# Substitutions in a nanobody against a bacterial succinyltransferase

The target came from bacterial dihydrolipoyllysine-residue succinyltransferase, a component of the 2-oxoglutarate dehydrogenase complex. The site spanned strands and loops bearing acidic, polar and nonpolar side chains.

Target sequence: MKVVMPQLGMTMQEGTLEKWLVKDGDTVEKGQPMMEITTEKLTNEIECPESGVIKLLAAEGDIIPCGGDVAEIG

Starting nanobody (VHH) sequence: QWQLVESGGGLVQAGGSLRLSCTASGRPGKYSADGWYRQTAGNEREWVAFIGASGRIYYADSVKGRFTISRDNAKNTVYLQMNSLKPEDTAVYYCARHVYSRRERGLYSYWGQGTPVTVSS

Structure prediction before any mutation:
């Protein structure tokens, strides 16, 4: 399953991946915190949408458009 | 401070090509992302092609395989090569540069004024 940069506001088009809360290759559970993102000046904690083994596709500090892939869980 | 100027828009027949340019007049951003967006009347502006801060490139599904984004850092210019154009690509195209400030923990965006593209059937 692809995990994407979420759209948290009506006009949000992109966000910054501030910090990973999991490591590449971790076994994660649905609802587990996975990353912090920053949109303009607000930081949000994003939870895993599924359980499985996570593969990280983006790095801390990346600026990613909404809908752009950041990870895979599977 | 960033000033962004788009050029290259115009009228083109379906199946044709256009190359858009976006030149910034300010200092190149080391930790910046560049994107091309488009807006049609009555709709929200949407991104179509994007270069992230790491250099990773993204395309919206509607333009994959037809549009190519590139960046020439020496000229502080971002390009959008648009091939196999369709009438539904008609829009005002905007370039934007986004800069993340770790000190302020904020994302700052700078926009061009837009360049109209019309694709006739």
């Amino acid at each position: 399953m692809k995990v994407v940069m979420p759209q948290l506001g009506m006009t949000m088009q992109e966000g910054t991946l501030e910090k990973w809360l999991v490591k590449d290759g971790d076994t994660v559970e649905k609802g587990q915190p996975m990353m912090e993102i920053t949109t303009e000046k607000l930081t949000n904690e994003i939870e895993c949408p599924e359980s499985g083994v996570i593969k990280l596709l983006a790095a801390e500090g990346d600026i990613i458009p909404c809908g752009g892939d950041v990870a895979e869980i599977g | 401070q960033w000033q962004l100027v788009e050029s290259g828009g115009g009228l083109v027949q379906a199946g044709g090509s256009l190359r858009l340019s976006c030149t910034a007049s300010g200092r190149p951003g080391k930790y910046s992302a560049d994107g091309w967006y488009r807006q049609t009347a009555g709709n929200e502006r949407e991104w179509v092609a994007f270069i992230g801060a790491s250099g990773r490139i993204y395309y919206a599904d509607s333009v994959k395989g037809r549009f190519t984004i590139s960046r020439d850092n020496a000229k502080n210019t971002v390009y959008l090569q648009m091939n196999s154009l369709k009438p539904e690509d008609t829009a005002v195209y905007y370039c934007a540069r986004h800069v993340y400030s770790r000190r302020e923990r904020g994302l700052y965006s700078y926009w061009g004024q837009g360049t109209p593209v019309t694709v006739s059937s």

All structures and binding outcomes were computed predictions, not measurements. Each variant was built on and compared with the template, the best design up to that point. Numbering runs sequentially along each chain, and residues belong to the binder unless marked as the target's.

## Leucine in place of Gly52, arginine in place of Gly106

In the starting design, Gly52 in CDR2 grazed target Ile63, and Gly106 in CDR3 grazed target Glu40. The predicted change in binding was an increase, and this variant became the template.

Leu52 packed against target Asp62, while Arg106 found no lasting partner. Ser32 met target Ile63 as Ala33, Phe50 and Ala53 left it, and Tyr58 and Arg102 gained hydrogen bonds to the target backbone. Leucine may have filled a gap, but neither substitution could be credited alone.

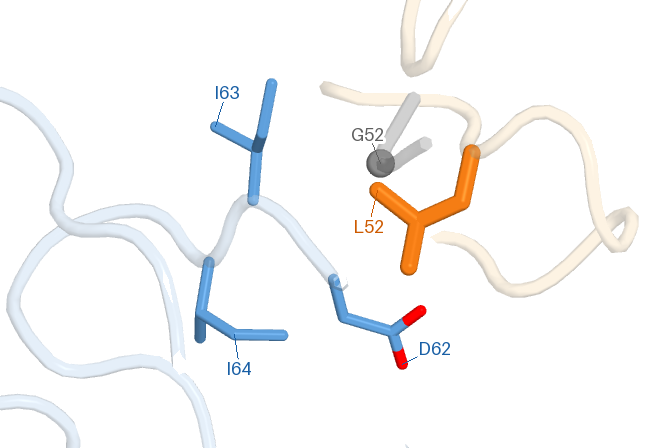
Leucine in place of Gly52, with the old side chain gray, the new one orange, and target Asp62, Ile63 and Ile64 blue. The close-ups each come from a single predicted structure, whose polar contacts are dashed; only those that persist from model to model count as bonds in the text.

## Phenylalanine in place of Tyr58

Tyr58 in CDR2 lay against target Ile64, Pro65, Gly68 and Asp69, hydrogen-bonding to the backbone of the last. The phenylalanine variant was predicted to bind more tightly and became the template.

Phe58 kept all these partners except target Asp69, and Trp47 gained packing against target Gln13. This largely nonpolar patch may have favored a plain ring, the hydroxyl's bond not repaying the cost of shedding water.

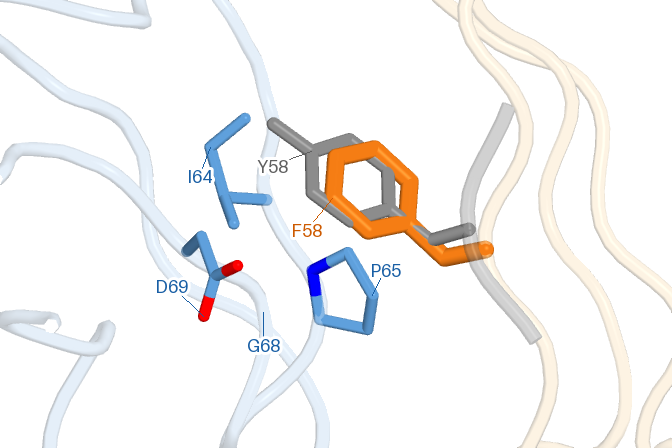
Phenylalanine in place of Tyr58, with target Ile64, Pro65, Gly68 and Asp69.

## Isoleucine in place of Arg56

Arg56 in CDR2 hydrogen-bonded to the backbone of target Leu57 and Asp69. With isoleucine, predicted affinity decreased relative to the template, which was retained.

Ile56 only brushed target Asp62. The shorter hydrocarbon side chain could donate no hydrogen bonds, which probably explained the loss.

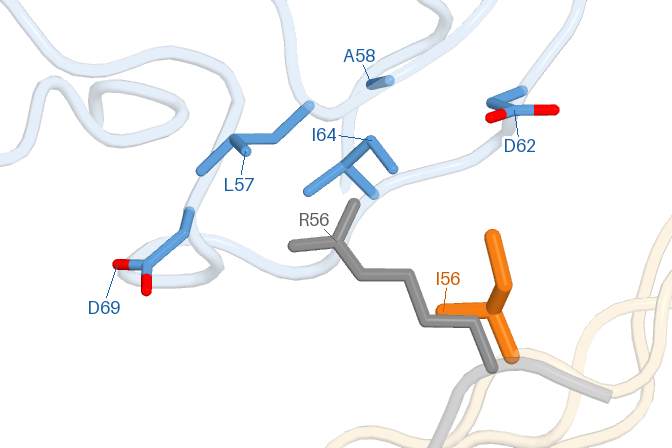
Isoleucine in place of Arg56, with target Leu57, Asp62 and Asp69.

## Tyrosine in place of Phe50

Phe50 in CDR2 rested on target Glu14 and Pro65. Computationally, the tyrosine variant bound far less favorably than the template and was set aside.

Tyr50 kept both contacts and added a hydrogen bond to target Glu14, but framework Trp47 lost its bond to the backbone of target Cys66. Making room for the hydroxyl may have disturbed the neighboring fit.

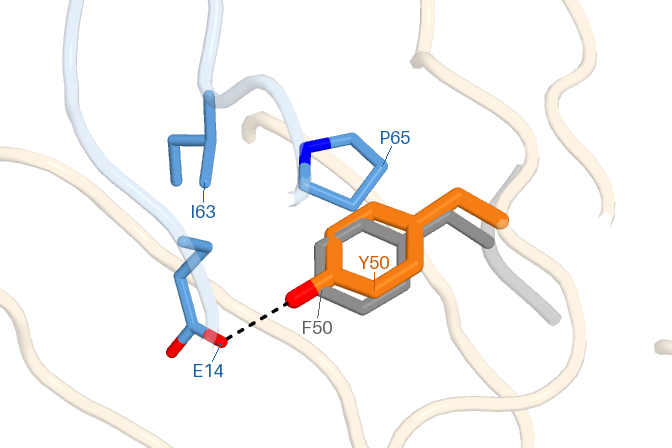
Tyrosine in place of Phe50, with target Glu14, Ile63 and Pro65.

## Threonine in place of Tyr100, histidine in place of Arg102

In CDR3, Tyr100 touched target Thr16 and Ile63 and hydrogen-bonded to target Glu18, while Arg102 formed a salt bridge with target Glu60. With both substitutions applied, binding was expected to be reduced, so the template stood.

Thr100 hydrogen-bonded to target Thr16 and His102 to target Glu18, while Arg105 moved its salt bridge from target Glu18 to Glu36. The new bonds apparently did not offset the combined loss of ring and charge.

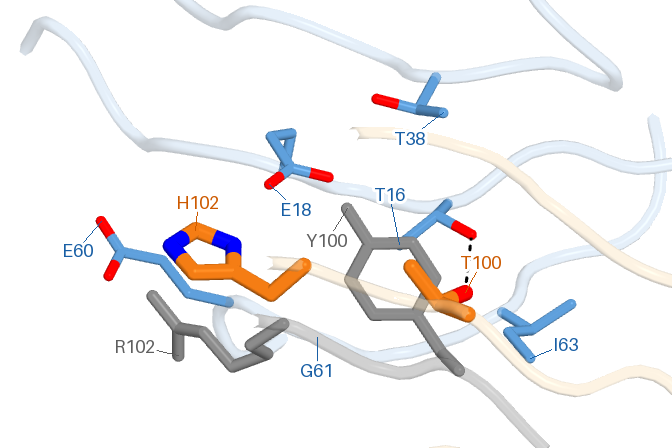
Threonine in place of Tyr100 and histidine in place of Arg102, with target Thr16, Glu18, Glu60 and Ile63.

## Arginine in place of Leu52

Leu52 leaned on target Asp62. The computed effect of arginine was a large decrease in binding, and leucine stayed.

Arg52 could not be placed reliably, so the contacts offered no explanation. A nearby acid was evidently no guarantee that a positive charge would help.

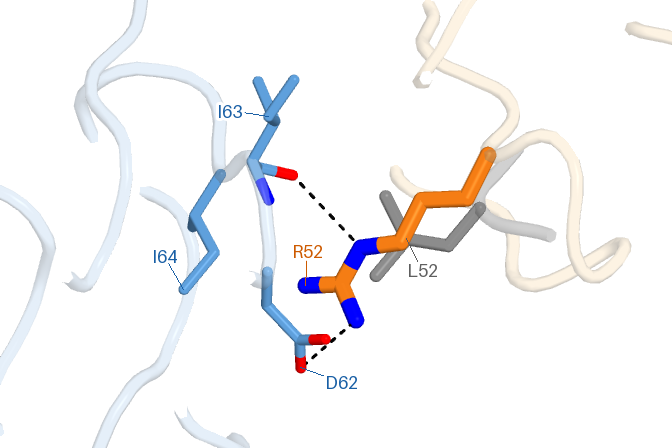
Arginine in place of Leu52, with target Asp62, Ile63 and Ile64.

## Lysine in place of Arg105

Arg105 in CDR3 formed a salt bridge with target Glu18. The lysine variant was predicted to bind much like the template, which remained unchanged.

Lys105 lay against the same glutamate without the bridge, suggesting that this ion pair added little.

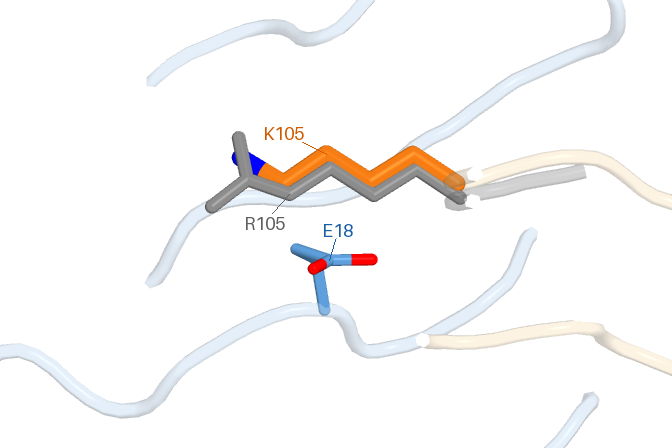
Lysine in place of Arg105, with target Glu18.

## Leucine in place of Phe50

The ring of Phe50 contacted target Glu14 and Pro65. With leucine, modelled affinity fell far below the template's, and the variant was dropped.

Leu50 touched target Ile63 instead. Trp47 again lost its bond to target Cys66, and Glu44 parted from target Thr11. Taken with the tyrosine result, this suggested a space closely matched to phenylalanine.

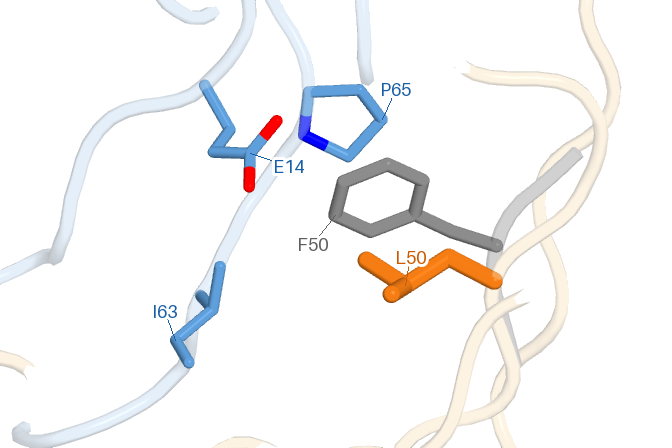
Leucine in place of Phe50, with target Glu14, Ile63 and Pro65.

## Methionine in place of Phe58

Phe58 covered target Ile64, Pro65 and Gly68. In the computation, the binder carrying methionine bound much less favorably than the template and was not kept.

Met58 missed target Gly68, while Glu44 and Trp47 lost packing against target Thr11 and Gln13, respectively. A flexible chain probably covered this surface less well than a flat ring, although both were hydrophobic.

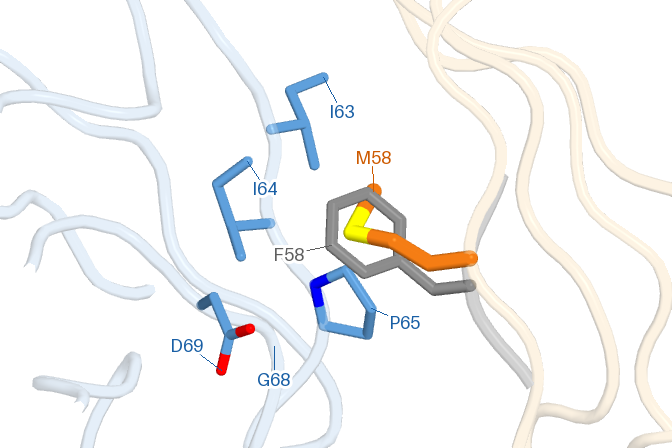
Methionine in place of Phe58, with target Ile64, Pro65 and Gly68.

## Arginine in place of His98, lysine in place of Arg102

His98 in CDR3 sat against target Ile63, and Arg102 paired with target Glu60. With these substitutions, binding was expected to be greatly reduced, and neither was carried forward.

Both contacts survived, and Arg98 added a salt bridge to target Glu14, but Trp47 lost its bond to target Cys66. The long arginine may have shifted the framework's fit, though lysine's share was unknown.

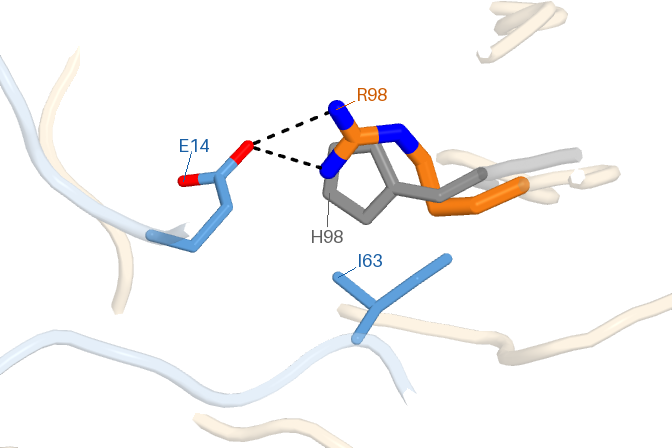
Arginine in place of His98, with target Glu14 and Ile63.

## Lysine in place of Leu107

Leu107 in CDR3 rested against target Ile63. For lysine, the predicted change was an increase in binding, and this variant became the template.

Lys107 kept that contact and formed a salt bridge with target Glu14. Ser32 and Tyr100 also reached target Gly61, and Leu52 reached target Ile64. Lysine probably suited this mixed surface by offering its hydrocarbon stem to the isoleucine and its charged tip to the glutamate.

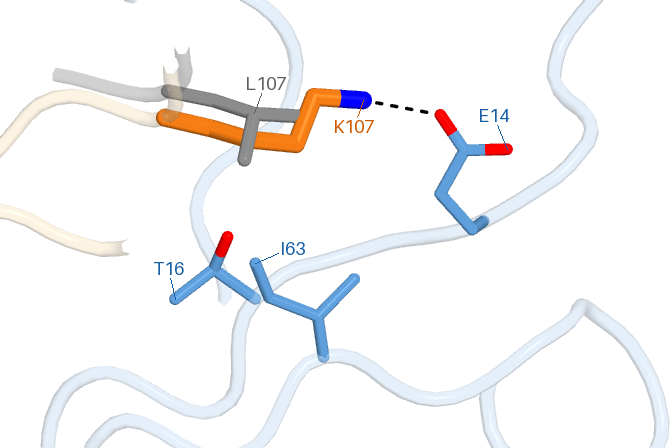
Lysine in place of Leu107, with target Glu14, Thr16 and Ile63.

## Tyrosine in place of Phe58, isoleucine in place of Tyr100

Phe58 lay across target Ile64, Pro65 and Gly68, while Tyr100 touched target Thr16, Glu18 and Gly61, hydrogen-bonding to the glutamate. This variant was predicted to bind far more loosely than the template and was discarded.

Tyr58 regained its bond to the backbone of target Asp69 as Arg56 lost its own. Ile100 touched target Thr16 and Ile63 without a hydrogen bond. Tyrosine had already trailed phenylalanine at position 58, and losing the ring at 100 plausibly added to the cost.

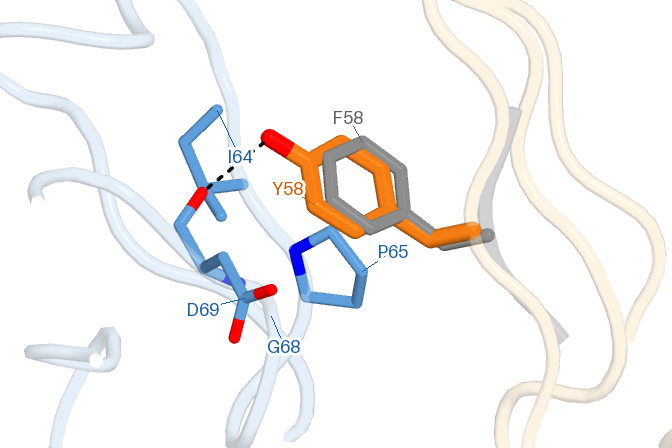
Tyrosine in place of Phe58, with target Ile64, Pro65, Gly68 and Asp69.

## Asparagine in place of Leu52, isoleucine in place of Arg105

Leu52 contacted target Asp62 and Ile64, and Arg105 paired with target Glu18. Predicted affinity decreased sharply relative to the template, which was kept.

Both new side chains merely skimmed the target, and Arg102 lost its salt bridge to target Glu60. Since position 105 had tolerated losing its bridge, reduced packing at 52 seemed the likelier cause, though it was not isolated.

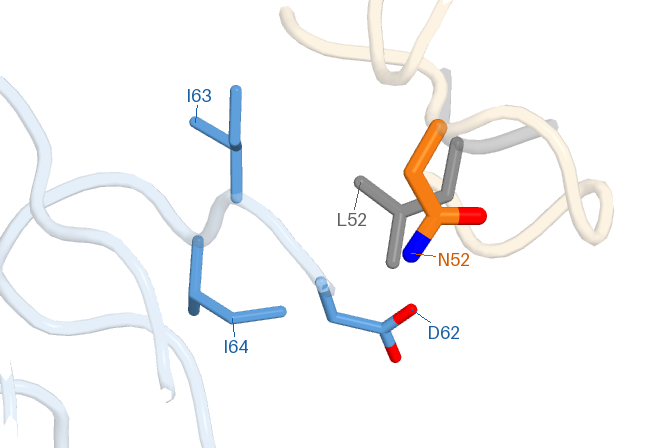
Asparagine in place of Leu52, with target Asp62, Ile63 and Ile64.

## Phenylalanine in place of Ala33, threonine in place of Tyr100

Ala33 in CDR1 scarcely reached target Ile63, while Tyr100 spanned target Thr16, Glu18 and Gly61. Computationally, this variant bound far less favorably than the template and went no further.

Both new residues packed against target Ile63, and Thr100 bonded to the backbone of target Gly61 as Ser32 let go. Crowding by Phe33, the loss of tyrosine's reach, or both could have been responsible.

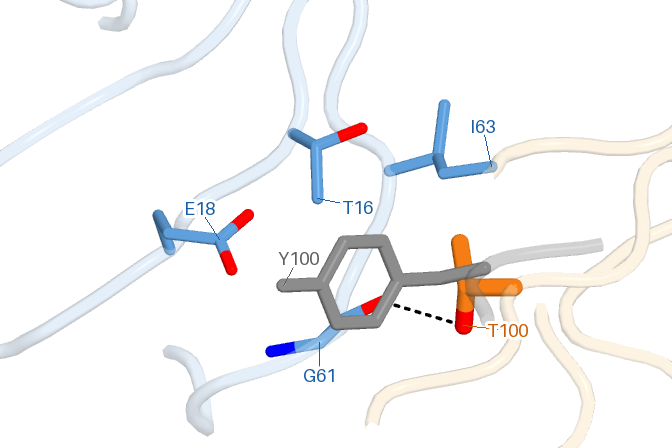
Threonine in place of Tyr100, with target Thr16, Glu18, Gly61 and Ile63.

## Arginine in place of His98, tyrosine in place of Lys107

His98 and Lys107 both touched target Ile63, and the lysine paired with target Glu14. With both replaced, binding was expected to be much reduced, so the template stood.

Arg98 took over the salt bridge, Tyr107 made only glancing contacts, and framework Tyr37 lost its hold on target Gln13 and Glu14. As in the earlier Arg98 variant, a framework hydrogen bond disappeared, suggesting that where the charge came from mattered.

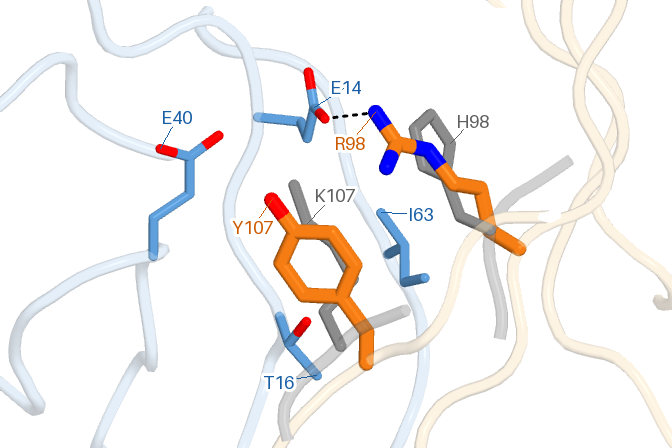
Arginine in place of His98 and tyrosine in place of Lys107, with target Glu14, Thr16, Glu40 and Ile63.

## Glutamine in place of Arg105

Arg105 lay along target Glu18 and formed a salt bridge with it. Glutamine brought essentially no predicted change in binding, and the template kept arginine.

Gln105 hydrogen-bonded to the same glutamate, although Ser32 and Leu52 lost contacts with target Gly61 and Ile64, respectively. A long polar side chain seemed sufficient here, charged or not.

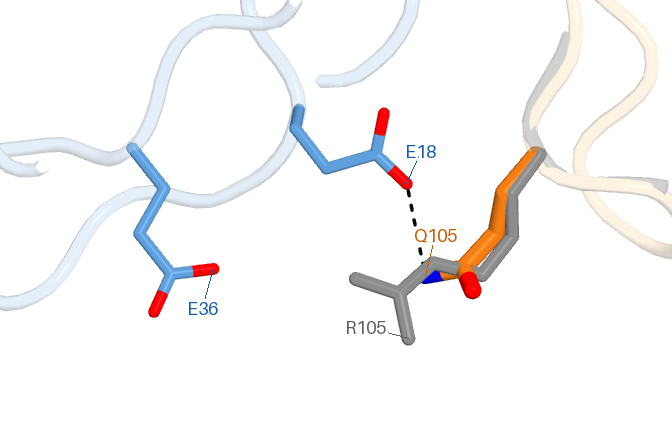
Glutamine in place of Arg105, with target Glu18 and Glu36.

## The resulting design and the target's preferences

The best design carried leucine in place of Gly52, phenylalanine in place of Tyr58, arginine in place of Gly106 and lysine in place of Leu107. Its interface was confidently modelled, and its predicted binding was far better than that of the starting design.

Final sequence: QWQLVESGGGLVQAGGSLRLSCTASGRPGKYSADGWYRQTAGNEREWVAFILASGRIFYADSVKGRFTISRDNAKNTVYLQMNSLKPEDTAVYYCARHVYSRRERRKYSYWGQGTPVTVSS

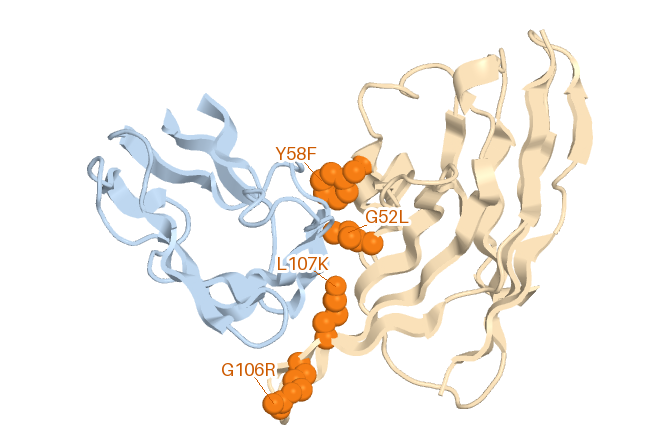
The whole final complex, with the target pale blue, the binder pale orange, and side chains that differ from the start as orange spheres.

The predictions favored nonpolar CDR2 side chains around target Ile64 and Pro65: phenylalanine at 50 and 58 and leucine at 52, with Arg56 bonding to the nearby target backbone. In CDR3 they favored lysine at 107, spanning target Ile63 and Glu14, while position 105 accepted arginine, lysine or glutamine. His98, Tyr100 and Arg102 appeared worth keeping, although they were changed only in paired substitutions.

The predictions disfavored adding hydroxyls to the rings at 50 and 58, replacing those rings with aliphatic chains, and placing arginine at 52. They also went against new polar contacts with target Glu14 whenever these came with the loss of a framework hydrogen bond from Tyr37 or Trp47.